# Designing a minibinder against a Clavicipitaceae ACB domain-containing protein

The target is an ACB domain-containing protein from Clavicipitaceae.

Target sequence: MPAKPFTPTDNEAFNQAVAAANKFSDEGVQVSKDDQLRLYGLFKFSIGEEAPKGGLFDPTRRYMYDAYKKVVDEGKTVKEAQDEYVALVDKLKASGDKA

Starting binder: SREAERIIRELEELLEELFRRWARRLRRVGGSRELGDIYLHFAIIASQIADTAKISVRKTGDVSIARRAIAEINRLNNRYSRRFARAVARRLRQ

In silico complex, binder last:
Amino acid sequence: MPAKPFTPTDNEAFNQAVAAANKFSDEGVQVSKDDQLRLYGLFKFSIGEEAPKGGLFDPTRRYMYDAYKKVVDEGKTVKEAQDEYVALVDKLKASGDKA
Amino acid sequence: SREAERIIRELEELLEELFRRWARRLRRVGGSRELGDIYLHFAIIASQIADTAKISVRKTGDVSIARRAIAEINRLNNRYSRRFARAVARRLRQ
């Protein structure tokens, strides 16, 4: 059986960008804290899932939830969030390739 | 399928347990920005790996996707744990 592509949504460009972003750590691509949080917020909104809020004793998970809420509060569509995620991944790949 | 839902639950339980341990670990050392950033990077990447694997298993029934995600999350956890330990050791020398 041929391997099935990784397909979390019907938007193939977004699905490919997610796969690329998941490999940034393995490929040594440096991603700033702000960009990591932006990618996470856009990702959760793009897949239609609320980010877990996290407890008061885990401020790291609270930063992740806040990143999701920021995307929600911007009032964008799921498609717009998917397109922005793709654009940000492409930008980060280009920066990593400059070396 | 029942196998798919079982492996998805295992993946979710792993991630929650890892996050609980990371939060506890960070609190024990006083929660510096550098140390918190190490946890944040792990948490974001691990969450994305887990969520995409769950969606894919539900769509395809291919449980090997979740098994590979579990293995990848564990490797990532080990890598970031070593990075955290080195950062802690560096701070104690100062």
């Amino acid at each position: 059986m041929p391997a099935k592509p990784f397909t979390p949504t019907d938007n193939e460009a977004f699905n490919q960008a997610v796969a690329a972003a998941n490999k940034f750590s393995d490929e040594g691509v440096q991603v700033s804290k702000d960009d990591q949080l932006r990618l996470y917020g856009l990702f959760k909104f793009s897949i239609g899932e609320e980010a877990p809020k996290g407890g008061l004793f885990d401020p790291t998970r609270r930063y992740m939830y806040d990143a999701y809420k920021k995307v929600v509060d911007e009032g964008k569509t799921v498609k717009e969030a998917q397109d922005e995620y793709v654009a940000l991944v492409d930008k980060l790949k280009a920066s990593g390739d400059k070396a | 399928s029942r196998e798919a839902e079982r492996i998805i639950r295992e993946l979710e339980e792993l991630l929650e347990e890892l996050f609980r341990r990371w939060a506890r670990r960070l609190r024990r050392v006083g929660g510096s920005r550098e140390l918190g950033d190490i946890y944040l990077h792990f948490a974001i990447i691990a969450s994305q790996i887990a969520d995409t694997a769950k969606i894919s298993v539900r769509k395809t029934g291919d449980v090997s996707i979740a098994r590979r995600a579990i293995a990848e999350i564990n490797r990532l956890n080990n890598r970031y744990s070593r990075r955290f330990a080195r950062a802690v050791a560096r701070r104690l020398r100062q």

All structures here are computed, and the effects on binding are estimates that have not been tested by experiment.

## Candidate 1: E16W, R27L, T60E

On the starting binder's first helix, E16 forms a salt bridge with target R61, and R27 lies against target F57. Binder T60 has no lasting contact. What follows from E16W, R27L and T60E?

Prediction: Predicted affinity is about the same, so the starting design remains the current lead. W16 rests against target R61, L27 loses target F57, and E60 hydrogen-bonds to target T7. These changes may offset one another.

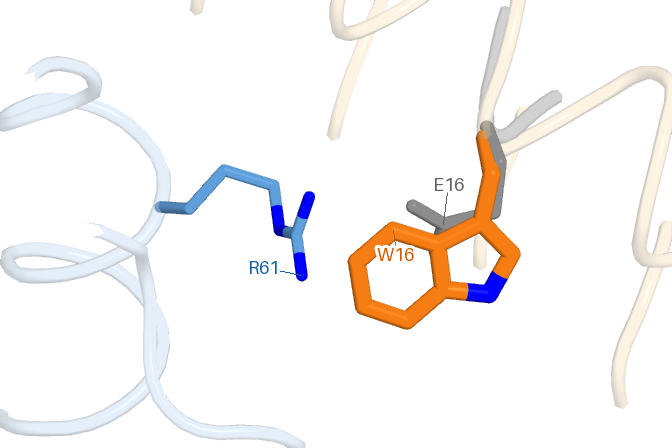
E16W beside target R61, with the old side chain gray, the new one orange and the target residue blue. Dashes in these pictures mark polar contacts in a single prediction; some don't hold up in repeat predictions, and the text doesn't count them.

## Candidate 2: L40H

L40, on the binder's second helix, nestles among target K33, L37, T60 and M64. How does L40H fare?

Prediction: The candidate underperforms in silico and is dropped. H40 keeps target K33 and L37 but loses T60 and M64, while hydrogen bonds shift elsewhere. A flat, polar ring probably suits this largely nonpolar patch less well than leucine does.

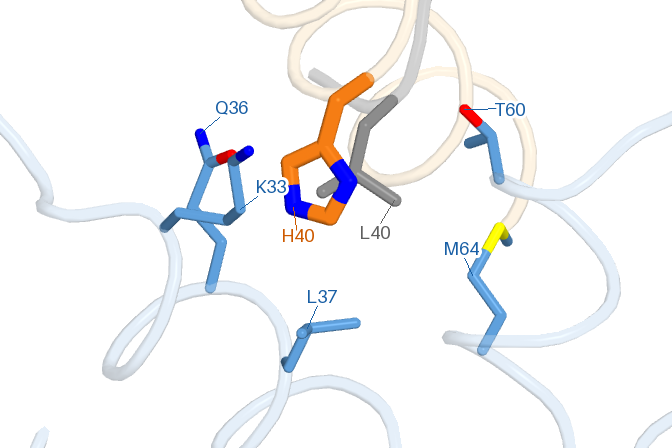
L40H with target K33, Q36, L37, T60 and M64.

## Candidate 3: A43I, D51I, T52Q

Along helix 2, A43 touches target M64, D51 meets target F43 and I47 and pairs with K44, and T52 contacts target F6, P8 and F43. What do A43I, D51I and T52Q do?

Prediction: Predicted affinity falls, and none is kept. I43 still touches target M64, I51 loses the salt bridge and target I47, and Q52 leaves target F6 and P8 for V18 and N22. Binder L40 also loses target M64, and binder I55 loses target I47. The bulkier side chains may unseat the helix, though none can be blamed alone.

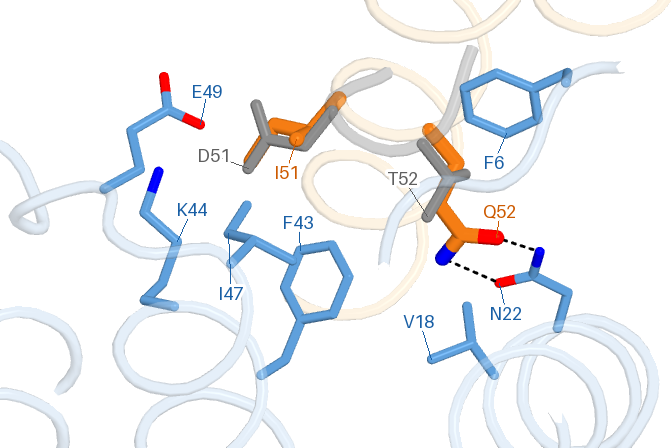
D51I and T52Q with target F6, V18, N22, F43, K44 and I47.

## Candidate 4: I45T, K59R, E72K

Binder I45 grazes target N22 and S25, while K59 bonds to the backbone of target T7 and pairs with D10. On helix 3, E72 sits near the similarly charged target D26. What is the effect of I45T, K59R and E72K?

Prediction: Modelled binding holds level, and the current lead stays. R59 keeps the salt bridge without the backbone bond, and T45 and K72 only skim target N22. Removing the like-charge pairing brings no net benefit in this combination.

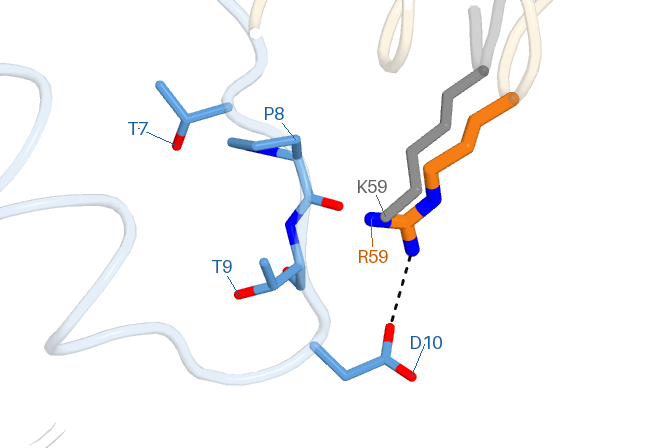
K59R beside target T7, P8, T9 and D10.

## Candidate 5: D37Q, H41R, R79T

On helix 2, D37 pairs with target K33, and H41 brushes target V31 and Q36. On helix 3, R79 bonds to target S25 and pairs with D26. Do D37Q, H41R and R79T change the picture?

Prediction: There is no clear predicted gain or loss, so they are left behind. Both salt bridges disappear, but R41 bonds to the backbone of target V31 and binder R83 picks up target S25, which may compensate.

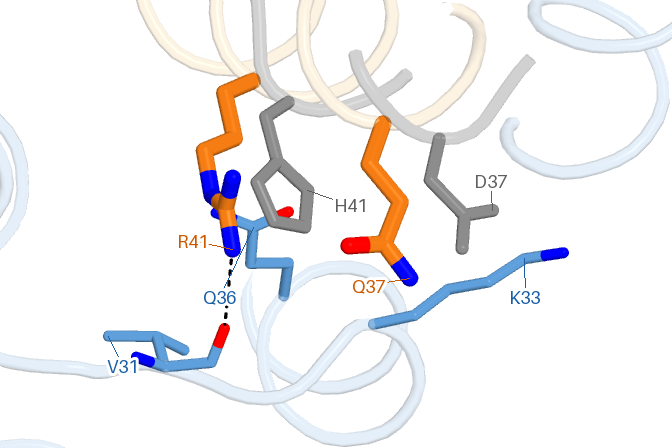
H41R and D37Q with target V31, K33 and Q36.

## Candidate 6: F19Y

F19, on helix 1, leans against target R61. What happens when F19Y adds a hydroxyl to the ring?

Prediction: The candidate roughly matches the current lead in silico and does not replace it. Y19 still meets target R61. Either ring can lie along an arginine, and the hydroxyl seems to add little.

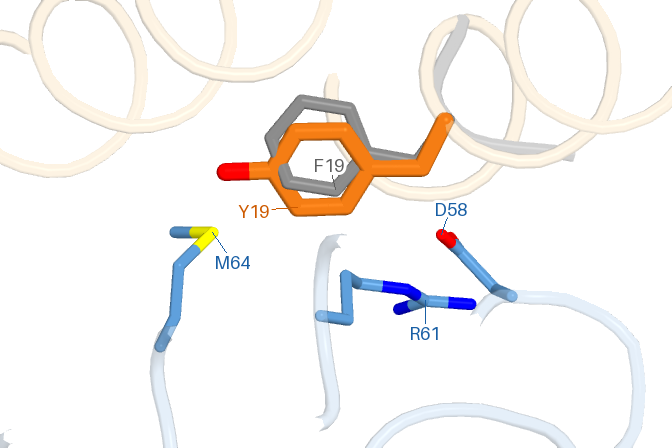
F19Y with target D58, R61 and M64.

## Candidate 7: D37M, I49M, D51E

Binder D37 pairs with target K33, and I49 lightly contacts target N22. Binder D51 meets target F43, K44 and I47, near the acidic E49. How do D37M, I49M and D51E compare?

Prediction: This is a poorer predicted binder, and it is set aside. M37 lies along target K33 without a salt bridge, M49 makes no lasting contact, and E51 keeps the aspartate's partners. These modest changes do not clearly explain the loss.

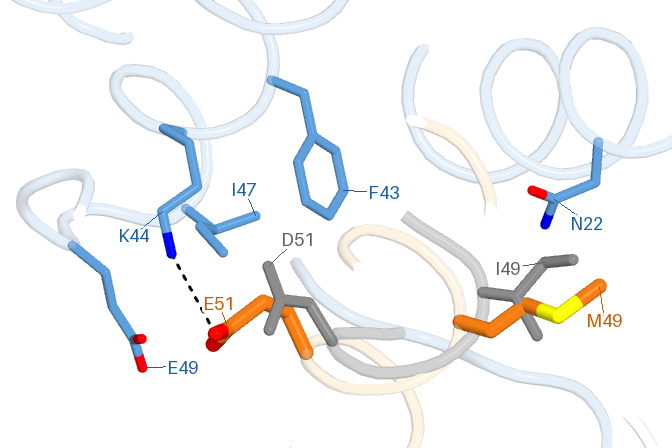
D51E and I49M with target N22, F43, K44, I47 and E49.

## Candidate 8: F19Q, D37N, H41R

Binder F19 rests on target R61, D37 pairs with target K33, and H41 skims target V31 and Q36. What comes of F19Q, D37N and H41R?

Prediction: Predicted affinity hardly moves, leaving the current lead in place. Q19 both touches and hydrogen-bonds to target R61, suggesting that a ring is optional here. N37 gives up the salt bridge, R41 bonds to the backbone of target V31, and binder R27 loses target F57.

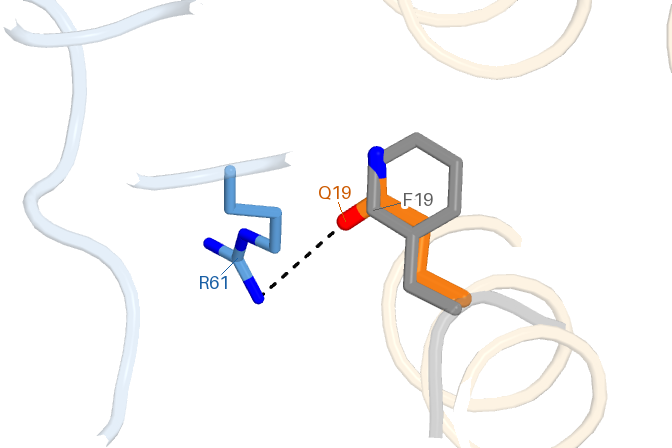
F19Q beside target R61.

## Candidate 9: L76A

L76, on the binder's third helix, has no consistent contact with the target. Does trimming it with L76A matter?

Prediction: The substitution is neutral in silico and is not adopted. A76 also lacks a partner, so probably little is at stake. Binder R68 gains contacts with target K4 and F6, without evident benefit.

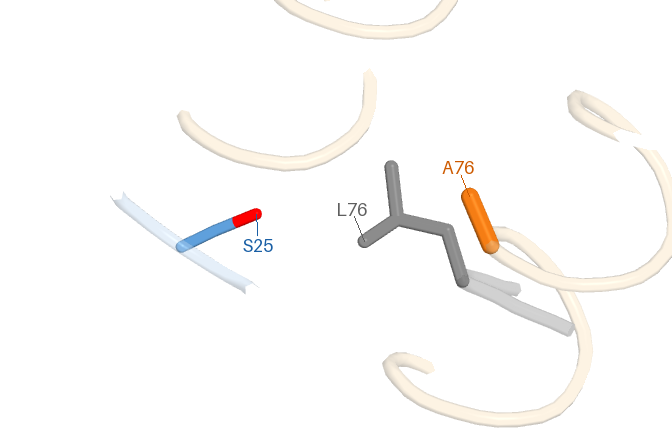
L76A with target S25.

## Candidate 10: H41N, D51I, R79V

Binder H41 grazes target V31 and Q36, D51 pairs with target K44 beside F43 and I47, and R79 engages target S25 and D26. Where do H41N, D51I and R79V leave the design?

Prediction: Computed binding is much as before, and the current lead stands. N41 only brushes target Q36, and V79 loses contact. I51 fits against target F43, K44 and I47, while binder K54 pairs with target E49. These contacts may offset the lost salt bridges, and D51I need not explain the loss in candidate 3.

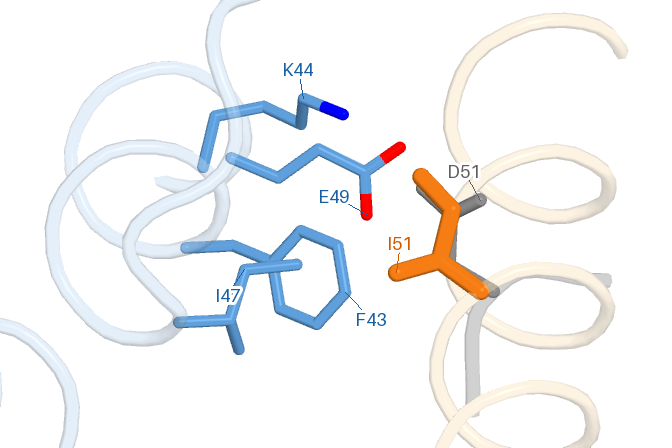
D51I with target F43, K44, I47 and E49.

## Candidate 11: E16D, S47R, I55T

Binder E16 pairs with target R61. On helix 2, S47 just reaches target Y40 and M64, and I55 sits against target P8 and I47. What results from E16D, S47R and I55T?

Prediction: A large predicted loss rules the candidate out. D16 keeps the salt bridge, R47 presses against target Y40 and M64, and T55 loses both partners. Lost hydrophobic contact at binder position 55 is a plausible cause, but so is crowding a large, charged arginine into position 47.

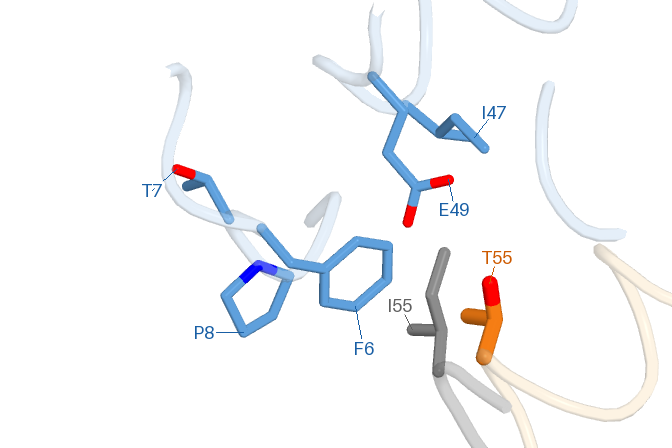
I55T with target F6, T7, P8, I47 and E49.

## Candidate 12: R27L, L40F, R79F

Binder R27 touches target F57, L40 meets target K33, L37, T60 and M64, and R79 engages target S25 and D26. How does the design respond to R27L, L40F and R79F?

Prediction: It underperforms in silico, and the substitutions are discarded. L27 and F79 lose contact, while F40 gains target Q36 but loses M64. Replacing either arginine is tolerated in earlier candidates, so suspicion falls on L40F, which sheds target M64 just as L40H does.

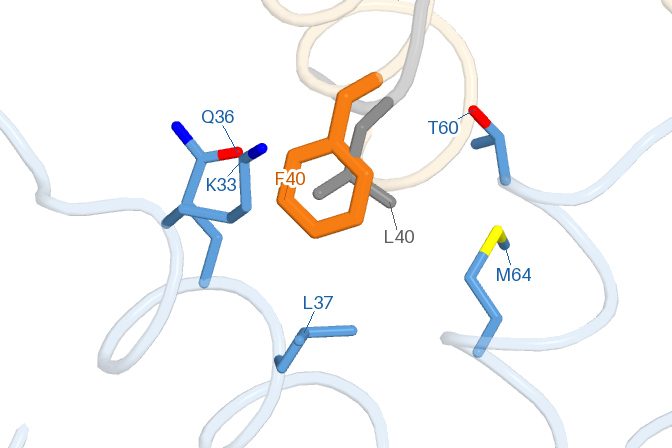
L40F with target K33, Q36, L37, T60 and M64.

## Candidate 13: R20N, I44V, R86A

I44, midway along helix 2, contacts target Q36, L37, Y40 and M64. Binder R20 and R86, on helices 1 and 3, have no regular partners. What do R20N, I44V and R86A bring?

Prediction: Predicted affinity rises, and this becomes the current lead. V44 keeps all but target L37, N20 grazes target R61, and A86 stays out of contact. Binder H41 now bonds to the backbone of target V31, S47 meets target Y40, and Q48 bonds to target Y85, although binder D37 loses its salt bridge and K59 its backbone bond.

The smaller valine may let the helix settle closer, and removing arginines may ease repulsion from basic target residues. The contributions cannot be separated.

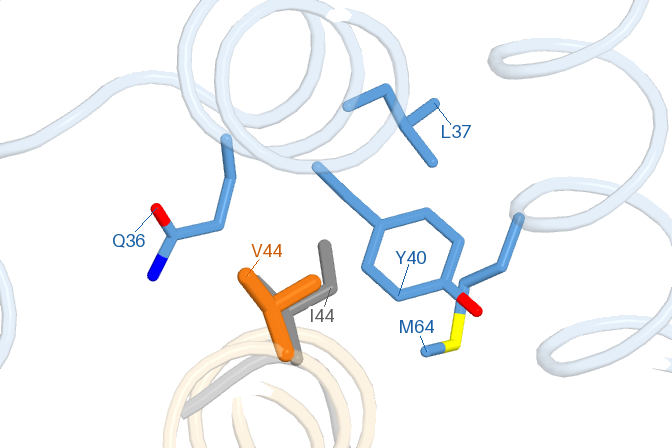
I44V with target Q36, L37, Y40 and M64.

## Candidate 14: F19L, D37L, H41R

In the current lead, F19 touches target R61, D37 skims target K33, and H41 engages target V31 and Q36. What follows from F19L, D37L and H41R?

Prediction: The result is a comparable predicted binder, which is not carried forward. L19 and R41 preserve the old contacts, and binder L37 lies along target K33. Binder S47 loses target Y40 and R79 its bond to target S25, perhaps cancelling any benefit.

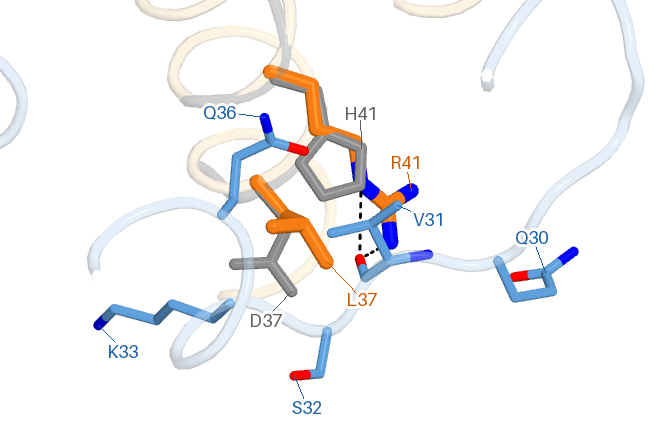
H41R and D37L with target Q30, V31, S32, K33 and Q36.

## Candidate 15: T52S

Binder T52 rests against target F6, P8 and F43. What happens when T52S removes its methyl group?

Prediction: The candidate outperforms the current lead in silico and takes its place. S52 keeps target F6 and P8 but releases F43. Binder A53 now touches target F6, and K59 regains its bond to the backbone of target T7. This lone substitution earns the credit, possibly by letting the target's N-terminal loop lie more snugly along helix 2.

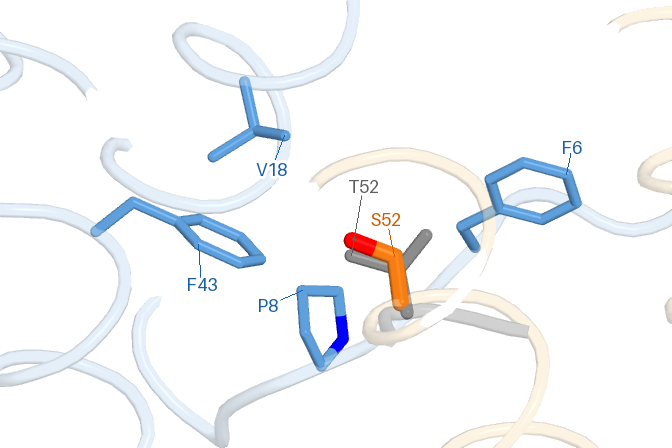
T52S with target F6, P8, V18 and F43.

## Candidate 16: H41R, S56T, S81G

Binder H41 bonds to the backbone of target V31 and touches Q36, while S56 bonds to the backbone of target T7. S81, on helix 3, lacks a partner. How do H41R, S56T and S81G fare?

Prediction: Predicted affinity stays level, and none is retained. Both backbone bonds survive. T56 adds contact with target F6, but R41 loses target Q36, and binder K59 and Y80 lose some packing, so the trade may be even.

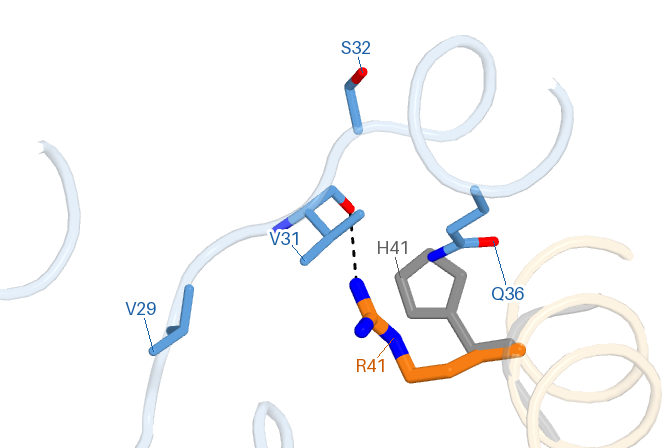
H41R with target V29, V31, S32 and Q36.

## Candidate 17: G36E

G36, early in helix 2, makes faint contact with target T60. What does G36E do?

Prediction: Little changes in silico, and glycine stays. E36 only brushes target K33 and T60 and forms no salt bridge. An opposite charge nearby is apparently not enough.

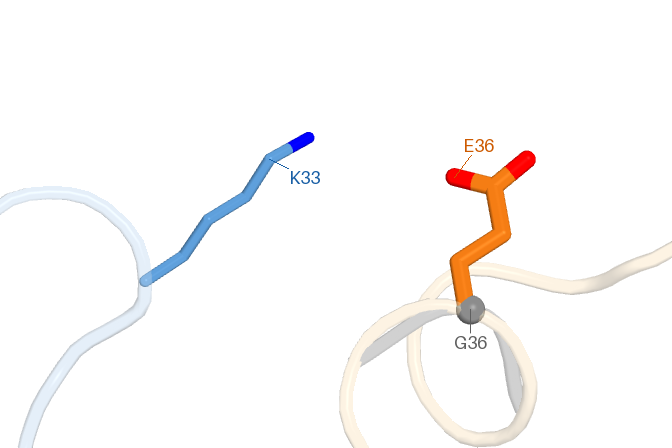
G36E beside target K33.

## Candidate 18: E16S, I49L, S52F

Binder E16 pairs with target R61, I49 meets target F6 and N22, and S52 touches target F6 and P8. What is the outcome of E16S, I49L and S52F?

Prediction: No clear predicted gain or loss emerges, and the current lead remains. S16 loses the salt bridge, and L49 keeps only target N22. F52 spreads across target P8, T9, F14, N15, V18, F43 and I47, while binder S56 and K59 lose contacts with target T7. A large ring evidently can fit, and its packing may balance the losses.

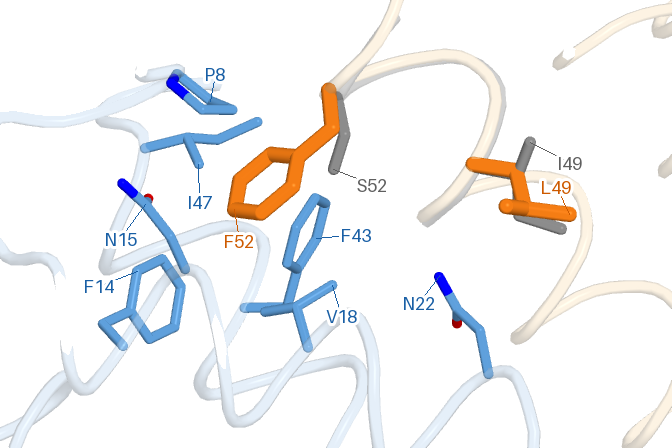
S52F and I49L with target P8, F14, N15, V18, N22, F43 and I47.

## The final design

Candidate 15 is the best overall, carrying R20N, I44V, T52S and R86A. It is a far better predicted binder than the start, and its interface is modelled with confidence.

Final sequence: SREAERIIRELEELLEELFNRWARRLRRVGGSRELGDIYLHFAVIASQIADSAKISVRKTGDVSIARRAIAEINRLNNRYSRRFAAAVARRLRQ

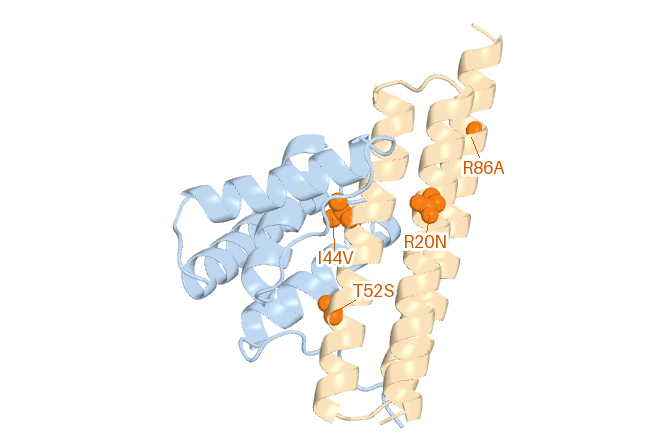
The final complex, with the target pale blue, the binder pale orange and side chains that differ from the start as orange spheres.

## What this target wants

The predictions favor an interface carried by helix 2. Binder L40, A43 and V44 supply aliphatic side chains around target M64, and I55 covers target P8 and I47. Serine is preferred to threonine at position 52, although phenylalanine is tolerated in combination. Polar binder residues complete the fit: Q48 bonds to target N22 and Y85, while H41, S56 and K59 bond to the backbone of target loops.

The flanking helices appear more forgiving. Binder positions 16 and 19, facing target R61, and position 79, facing target D26, accept varied side chains, and several salt bridges can be traded away without a net predicted loss.

The predictions argue most directly against histidine at binder position 40. Less certainly, because they come with other substitutions, they also discourage phenylalanine there, extra bulk at 43, glutamine at 52, the combination of D37M, I49M and D51E, and especially arginine at 47 together with threonine at 55.